# Fitting a helical minibinder to a Dermacoccus cyclase

A surface that mixes nonpolar patches with charged side chains poses a chemical problem. A binder has to cover the greasy parts while leaving each nearby charge either a partner or access to water. The target here, a cyclase from Dermacoccus, presents such a surface across its helices, strands and loops, and an 80-residue minibinder meets it with three helices. All structures and binding changes described here are computational predictions, not observations.

Target sequence: MPYCRDMGEHTNATRVMSADPETVLATVVDIEAYPRWTSQITRAEVFALDAAGMPSDAELRMDAGLLKDVLRLRYRVTRRGPEAEVAWTLVAAQQLRSLKGSYRIVPAAQGCTVTYTLNVDPGIPIITALRRKAEATVVSVALDDLAREVERRNTERAHPE

Starting binder: DVDPDSPLGRYLRSLRRRVERRAREPGLTREEFEAQSREIERQREAREAREEAEARRRGLPYSPRERRILLFFYGPDFLN

Computed backbone of the complex, before any changes:
Amino acid sequence: MPYCRDMGEHTNATRVMSADPETVLATVVDIEAYPRWTSQITRAEVFALDAAGMPSDAELRMDAGLLKDVLRLRYRVTRRGPEAEVAWTLVAAQQLRSLKGSYRIVPAAQGCTVTYTLNVDPGIPIITALRRKAEATVVSVALDDLAREVERRNTERAHPE
Amino acid sequence: DVDPDSPLGRYLRSLRRRVERRAREPGLTREEFEAQSREIERQREAREAREEAEARRRGLPYSPRERRILLFFYGPDFLN
């Protein structure tokens, strides 16, 4: 049974991950690695950093089969104790009109929980239920990809370079 | 606040070096990134206007962009 605390204008889902919060945060902010492990990002470059050295402006090339885009995103990374949020909004795109999303990373007993929130506005009218269903699919795929990659990196943390 | 010897800290140092290198190249400053982004939006709007006008001229129900988006959200059966 899916449990969503924020059913407003956003689609979200939560996953429990066995990796510690720092590994998850490092994976999420490692935007330039996304082409190696995500299902839908084929290129990614970071062009600016915030005062803490976290990514703030990036360009991502997305390929979701029938929908391809080049997205310029503004990121905001916030940390509060052991919790972190990585949020983004759309600055420019070839196809989409608006895009907002975030990962919220919260420590848990055996790792962390990660909540992924997404809102997509393609700029043409779409029935709300279908938009939410498509967003839910993207969210589910993104969290599955992330879970696999953080598990891979968690294993590699035992062998630091 | 980030441990520089942690995986996150090492990644952030590497990222900083890459971003600083890009900033020294023509067209890669923050100002230039923002200007390119505004031009991308302008070009998108012009392309959308052309595609919509062509679809209307040909009596088509959707522009190419609209068709791709509708297929993505509604699935492969929406035109039939």
């Amino acid at each position: 049974m899916p449990y969503c605390r924020d059913m407003g204008e956003h689609t979200n889902a939560t996953r429990v991950m066995s990796a510690d919060p720092e590994t998850v945060l490092a994976t999420v902010v490692d935007i330039e690695a996304y082409p190696r492990w995500t299902s839908q990002i084929t290129r990614a470059e970071v062009f600016a950093l915030d005062a803490a050295g976290m990514p703030s402006d990036a360009e991502l090339r997305m390929d979701a089969g029938l929908l391809k885009d080049v997205l310029r995103l503004r990121y905001r990374v916030t940390r509060r104790g052991p919790e972190a949020e990585v949020a983004w909004t759309l600055v420019a795109a070839q196809q989409l009109r608006s895009l907002k999303g975030s990962y919220r990373i919260v420590p848990a007993a055996q790792g962390c929980t990660v909540t992924y929130t997404l809102n997509v506005d393609p700029g043409i009218p779409i029935i709300t239920a279908l938009r939410r269903k498509a967003e839910a699919t993207v969210v589910s795929v993104a969290l599955d990809d992330l879970a696999r990659e953080v598990e891979r990196r968690n294993t590699e943390r035992a062998h630091p370079e | 606040d980030v441990d520089p010897d942690s995986p996150l800290g090492r990644y952030l140092r590497s990222l900083r070096r890459r971003v600083e290198r890009r900033a020294r190249e023509p067209g890669l400053t923050r100002e230039e990134f923002e200007a390119q982004s505004r031009e991308i939006e302008r070009q998108r709007e012009a392309r959308e206007a052309r595609e919509e006008a062509e679809a209307r001229r040909r009596g088509l129900p959707y522009s190419p962009r609209e068709r791709r988006i509708l297929l993505f959200f509604y699935g492969p059966d929406f035109l039939n």

Each round makes an edit to the current lead, the best binder so far, and is judged against it.

## Helix 1 and the loop that follows

In round 1, Tyr11Asn is predicted to strengthen binding and becomes the current lead. The tyrosine on helix 1 lies against target Val29 and Asp30 and hydrogen bonds to the Val29 backbone. Asparagine only grazes target Ala26, Asp30 and Arg153, and binder Arg30 loses its hydrogen bond to target Ser56. These losses do not explain the gain, although a small polar group may sit more comfortably than a ring beside the target's charges.

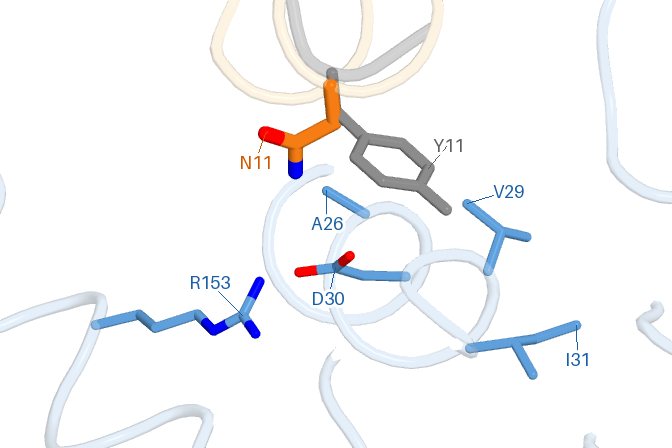
Tyr11Asn near target Ala26, Val29, Asp30 and Arg153, with the old side chain in gray, the new one in orange and target residues in blue. These views use one predicted model apiece and draw its polar contacts as dashes; a bond that most other predictions lack is treated as absent in the text.

Round 2 brings Leu28Met, and the modelled interface improves, so the edit is kept. From the loop after helix 1, either side chain rests on target Phe47. Since the partner is unchanged, a plausible inference is that flexible, unbranched methionine fits the aromatic ring more closely.

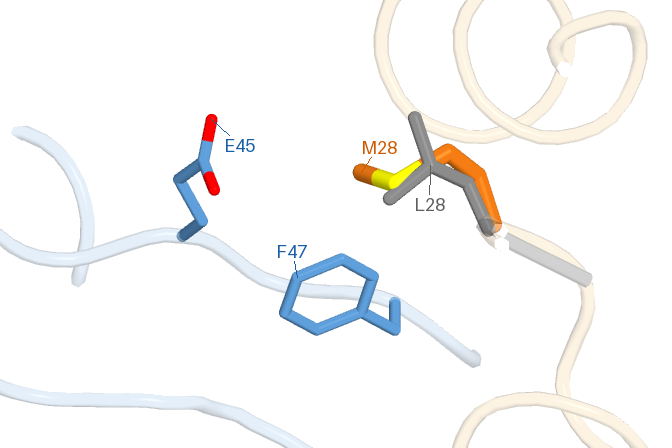
Leu28Met beside target Glu45 and Phe47.

With Leu15Trp in round 3, the design is predicted to bind worse, and leucine stays. Leu15, on helix 1, occupies a nonpolar patch formed by target Val46, Leu49 and Pro55. Tryptophan keeps Pro55 but otherwise lies against target Val29 and Asp30. Binder Leu8 and Leu12 pick up target Met54 and Gly53, respectively, while binder Arg16 loses target Leu49. The indole seems too large for the space that leucine fills.

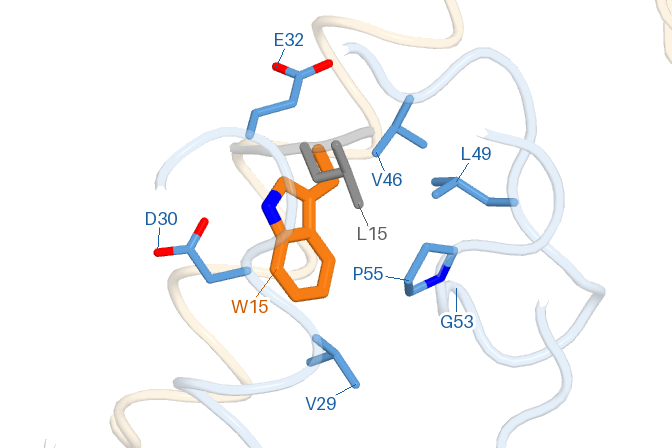
Leu15Trp among target Val29, Asp30, Val46, Leu49 and Pro55.

Predicted affinity is lower for Leu12Phe in round 4, and the edit is dropped. Leucine at this helix 1 position nestles against target Met54, whereas phenylalanine finds no lasting partner. Being hydrophobic is apparently not enough, because a rigid ring may not fit where a branched chain does.

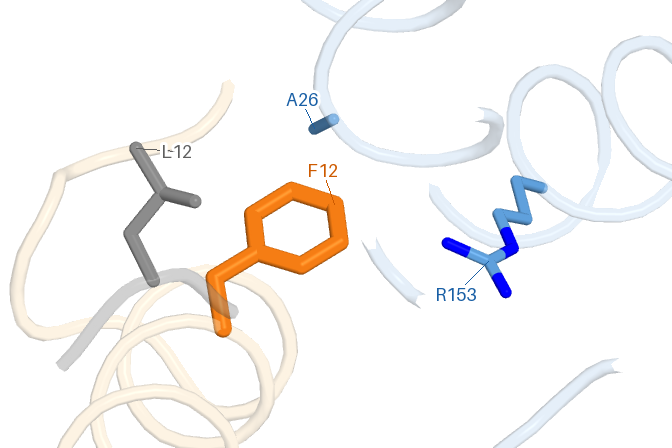
Leu12Phe with target Ala26 and Arg153, the old binder superimposed on the new pose.

## Helix 3 against the target's loops

Round 5, Phe72Gln, leaves predicted binding about the same, so the current lead stands. The ring on helix 3 contacts target Ala64 and Leu67. Glutamine still leans on Leu67 and adds a hydrogen bond to its backbone, which may offset the lost nonpolar contact.

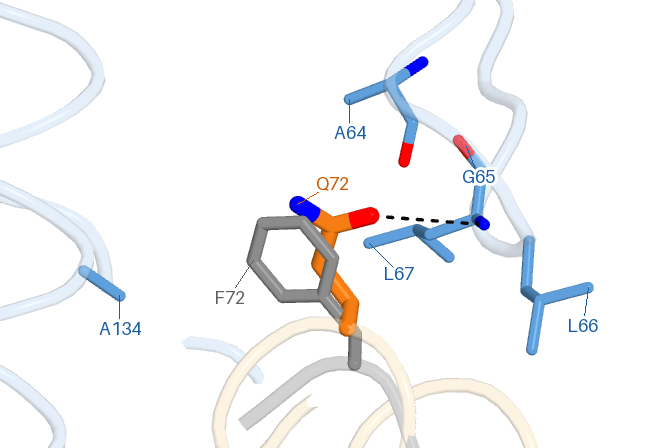
Phe72Gln beside target Ala64, Leu66, Leu67 and Ala134.

The modelled interface is no better or worse with Arg65Pro in round 6, and arginine is retained. On helix 3, it hydrogen bonds to the backbone of target Gln95 and Pro122 but sits near the like charge of target Arg97. Proline gives up the bonds and the repulsion together, only brushing Gln95. Helix 2 also trades contacts: binder Ile40 gains target Ala93 and Gln94, for example, while binder Arg44 loses its hydrogen bond to the Ala93 backbone. The changes may simply cancel.

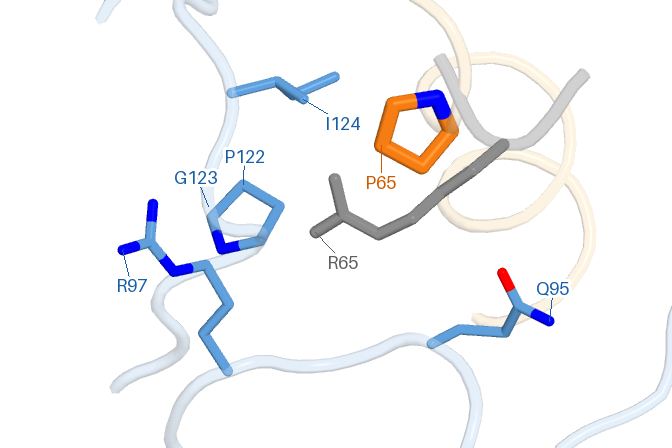
Arg65Pro with target Gln95, Arg97, Pro122 and Ile124.

## Around the target's strands and out to the rim

In round 7, Arg50Ala makes little difference to predicted affinity and is not kept. Neither side chain at this helix 2 position holds a contact with the target, so there is no evident interaction to lose.

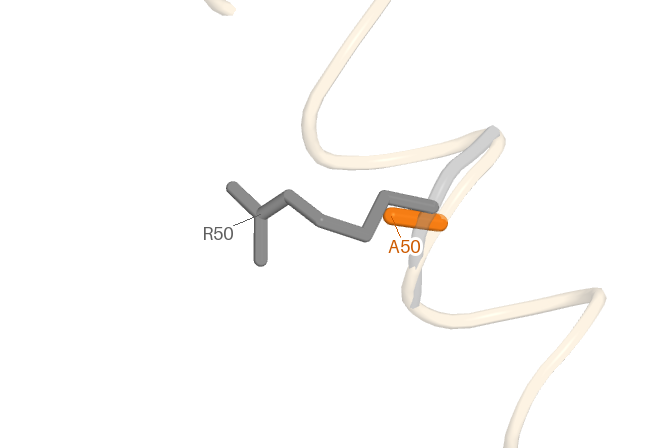
Arg50Ala, with no target residue near enough to be drawn.

Val19Met, in round 8, is predicted to weaken binding, and valine remains. From helix 1, valine touches target Val46 and Leu49, and methionine extends this to Phe47 and Ala48. However, binder Leu15 exchanges target Pro55 for target Glu32, and binder Arg47 loses a hydrogen bond to target Gln94. The longer chain may unsettle its neighbours, so touching more residues need not mean fitting better.

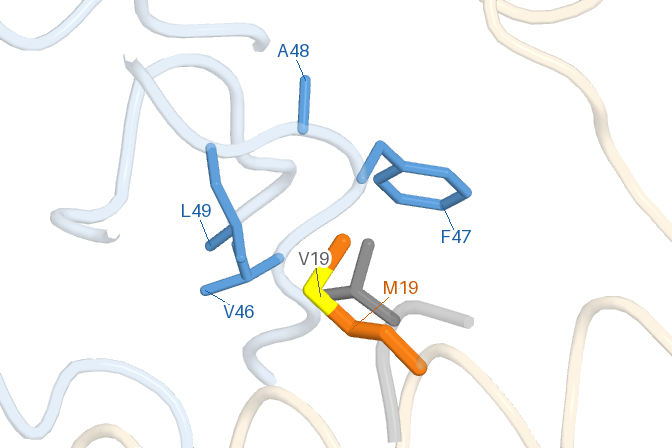
Val19Met against target Val46, Phe47, Ala48 and Leu49.

Round 9 tries Phe72Ile, which is predicted to bind about as well as the current lead and does not replace it. Isoleucine keeps target Leu67 and swaps Ala64 for Leu66, so the contact stays nonpolar. The salt bridge from binder Glu34 to target Arg74 and a hydrogen bond from binder Arg47 to target Gln94 disappear without an evident net cost.

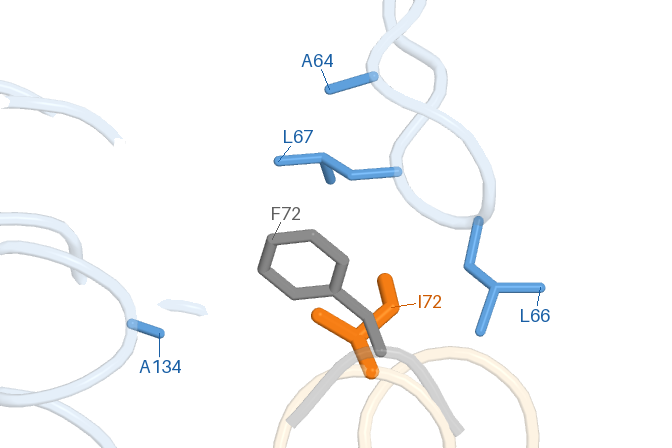
Phe72Ile near target Ala64, Leu66, Leu67 and Ala134.

Predicted binding holds steady with Asp1Ala in round 10, and the edit is set aside. At the binder's N-terminus, aspartate and alanine alike only skim target Arg79. Opposite charges so loosely associated probably contribute little.

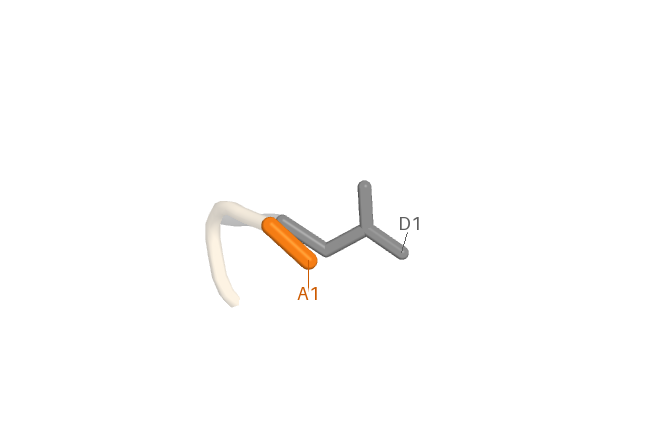
Asp1Ala, with no target residue within drawing range.

In round 11, Phe72Val leaves the modelled interface about as good as before, and phenylalanine stays. Like isoleucine, valine contacts target Leu66 and Leu67 in place of Ala64 and Leu67. Taken with glutamine, these variants suggest that this target loop accepts several shapes and does not require a ring.

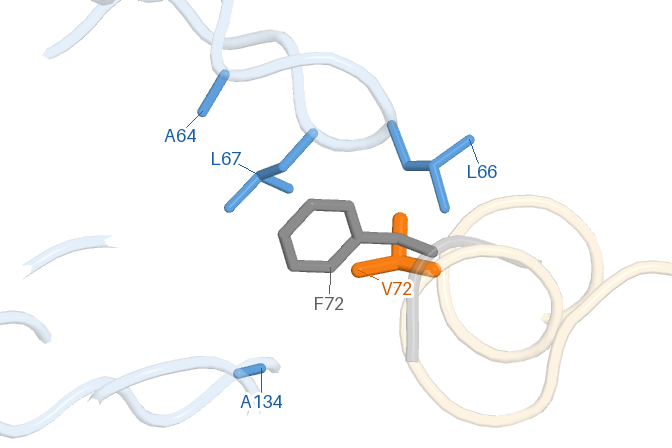
Phe72Val facing target Ala64, Leu66, Leu67 and Ala134.

Ile40Gln, in round 12, has no clear effect on predicted affinity and is not carried forward. Isoleucine on helix 2 lies against target Arg72 and Ala92. Glutamine makes only glancing contact with those residues and target Gln94, and binder Phe33 loses target Ala58. This packing may be worth less than it appears.

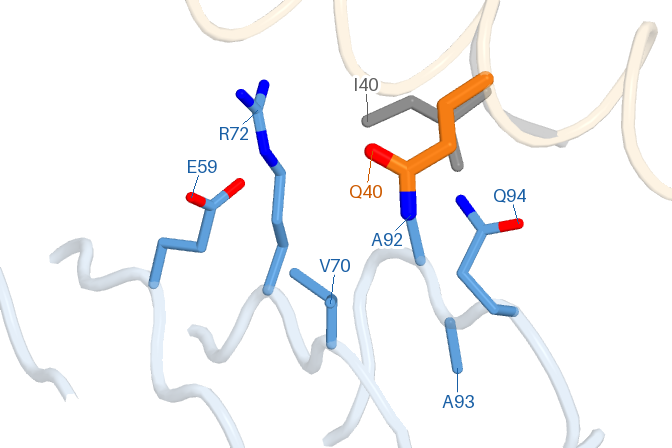
Ile40Gln among target Arg72, Ala92, Ala93 and Gln94.

Round 13 introduces Leu70Met, with predicted binding essentially unchanged, so the current lead holds. Both side chains reach from helix 3 to target Ile124, and they seem to cover it about equally well.

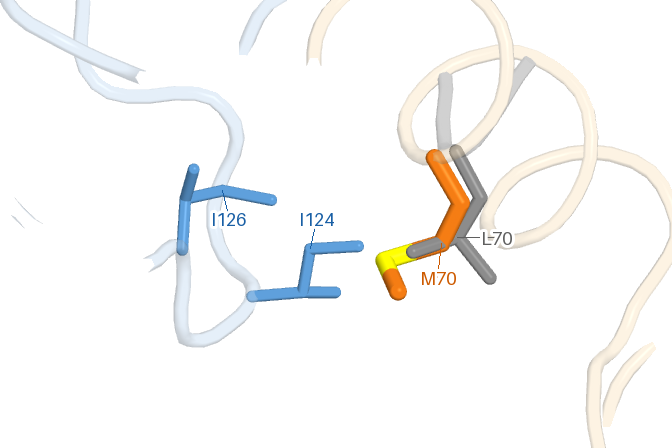
Leu70Met next to target Ile124 and Ile126.

With Arg22Ile in round 14, the modelled interface deteriorates sharply, and the edit is rejected. Arginine on helix 1 forms salt bridges with target Glu32 and Glu45 and hydrogen bonds to the backbone of target Val46. Isoleucine can do neither and hardly reaches Glu45 and Val46. Binder Arg30 also loses target Ala48, and binder Arg47 a hydrogen bond to target Gln94. The likely cause is that an acidic patch is deprived of a long, positively charged partner.

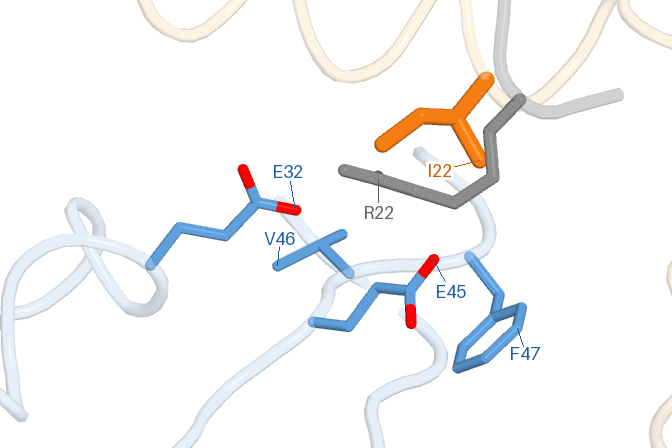
Arg22Ile with target Glu32, Glu45, Val46 and Phe47.

## Along helices 3 and 2

In round 15, Leu71Pro is predicted to bind far better and becomes the current lead. Leucine and proline both make only marginal contact with target Leu66, so the differences lie elsewhere. Along helix 3, binder Arg65 gains packing against target Ile124, binder Arg68 against target Gln95, and binder Phe72 against target Ala134. Meanwhile, binder Leu70 leaves Ile124, and binder Arg44 and Arg47 lose hydrogen bonds to target Ala93 and Gln94, respectively. Proline restricts the backbone and lacks the amide hydrogen that a regular helix uses, so it may reshape helix 3 and seat its neighbours better. The contacts alone do not account for the size of the gain.

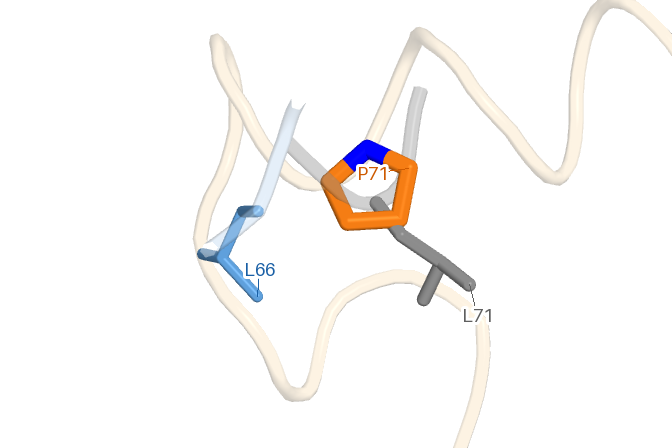
Leu71Pro beside target Leu66.

Predicted affinity is higher with the binder edit Glu32Ala in round 16, and it is carried forward. Neither residue at this helix 2 position has a steady partner on the target. Elsewhere, binder Ile40 gains target Ala93, while binder Arg22 loses target Phe47 and binder Ser37 its hydrogen bond to target Arg72. These shifts offer no clear explanation, though alanine's strong preference for helices could help.

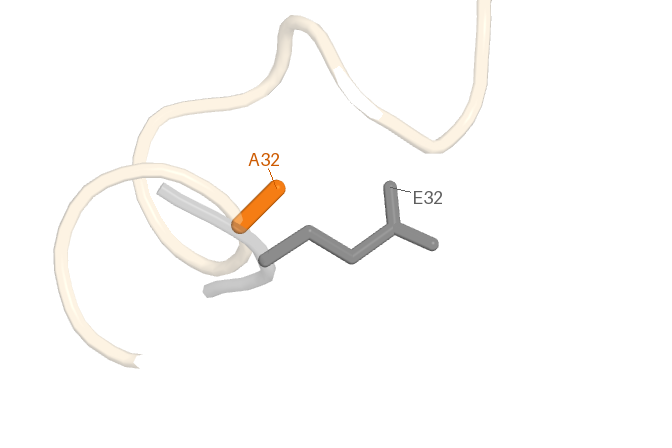
Binder edit Glu32Ala, with no target residue close enough to appear.

Round 17, Glu48His, is predicted neither to strengthen nor to weaken binding, and glutamate stays. Its salt bridge from helix 2 to target Arg97 gives way to histidine resting on target Gln95. Among other shifts, binder Glu41 and Arg44 gain hydrogen bonds to the backbone of target Ala93 and Leu96, respectively, and Arg44 escapes the like charge of Arg97, while binder Arg65 loses its bond to the Gln95 backbone. One polar network appears to replace another of similar value.

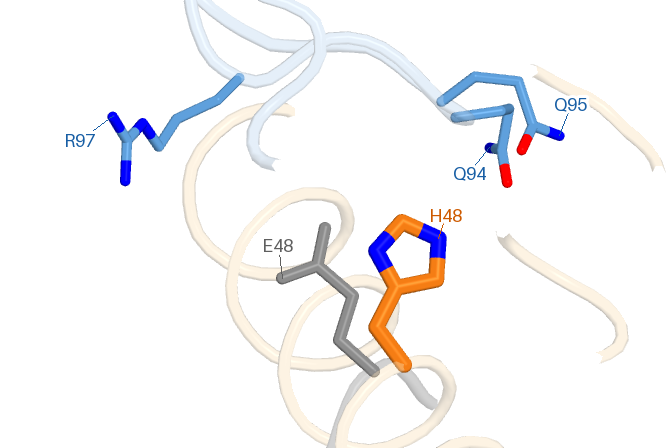
Glu48His near target Gln94, Gln95 and Arg97.

## The whole interface

The best design overall combines Tyr11Asn, Leu28Met, Glu32Ala and Leu71Pro. It is predicted to bind far better than the starting binder, and its interface is modelled with confidence.

Final binder: DVDPDSPLGRNLRSLRRRVERRAREPGMTREAFEAQSREIERQREAREAREEAEARRRGLPYSPRERRILPFFYGPDFLN

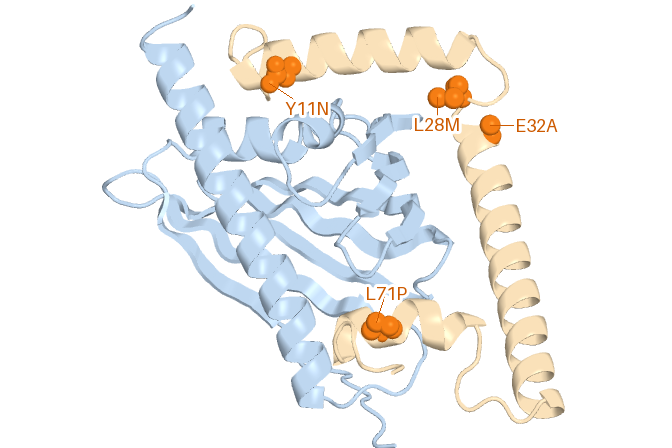
The final complex, with the target in pale blue, the binder in pale orange and the side chains that differ from the start as orange spheres.

On helix 1, the predictions favor positive charge beside compact aliphatic side chains. Binder Arg22 joins binder Arg18 in pairing with target Glu32 and also holds the target's Val46 backbone. Binder Leu12, Leu15 and Val19 cover the patch formed by target Val46, Leu49, Met54 and Pro55. Nearby, asparagine is favored over tyrosine at binder position 11, and methionine over leucine at 28.

On helix 2, binder Phe33 lies on target Phe47, and binder Arg30 and Glu34 pair with target Asp57 and Arg74. On helix 3, binder Ile69, Phe73 and Tyr74 cover the nonpolar stretch around target Pro122, Ile124 and Ile126. None of these positions is varied, so the case for their side chains rests on modelled contacts alone. Binder positions 1, 40, 48, 50, 65, 70 and 72 tolerate the replacements tried, though all except 48 are tested only before Pro71 is present.

The predictions therefore favor a binder with arginine at 22, closely fitting nonpolar residues at 12, 15, 19 and 28, and alanine at 32 and proline at 71, which seem to act indirectly. They disfavor extra bulk at 12, 15 or 19 and, most strongly, a nonpolar side chain in place of the arginine at 22 that faces the target's acidic patch.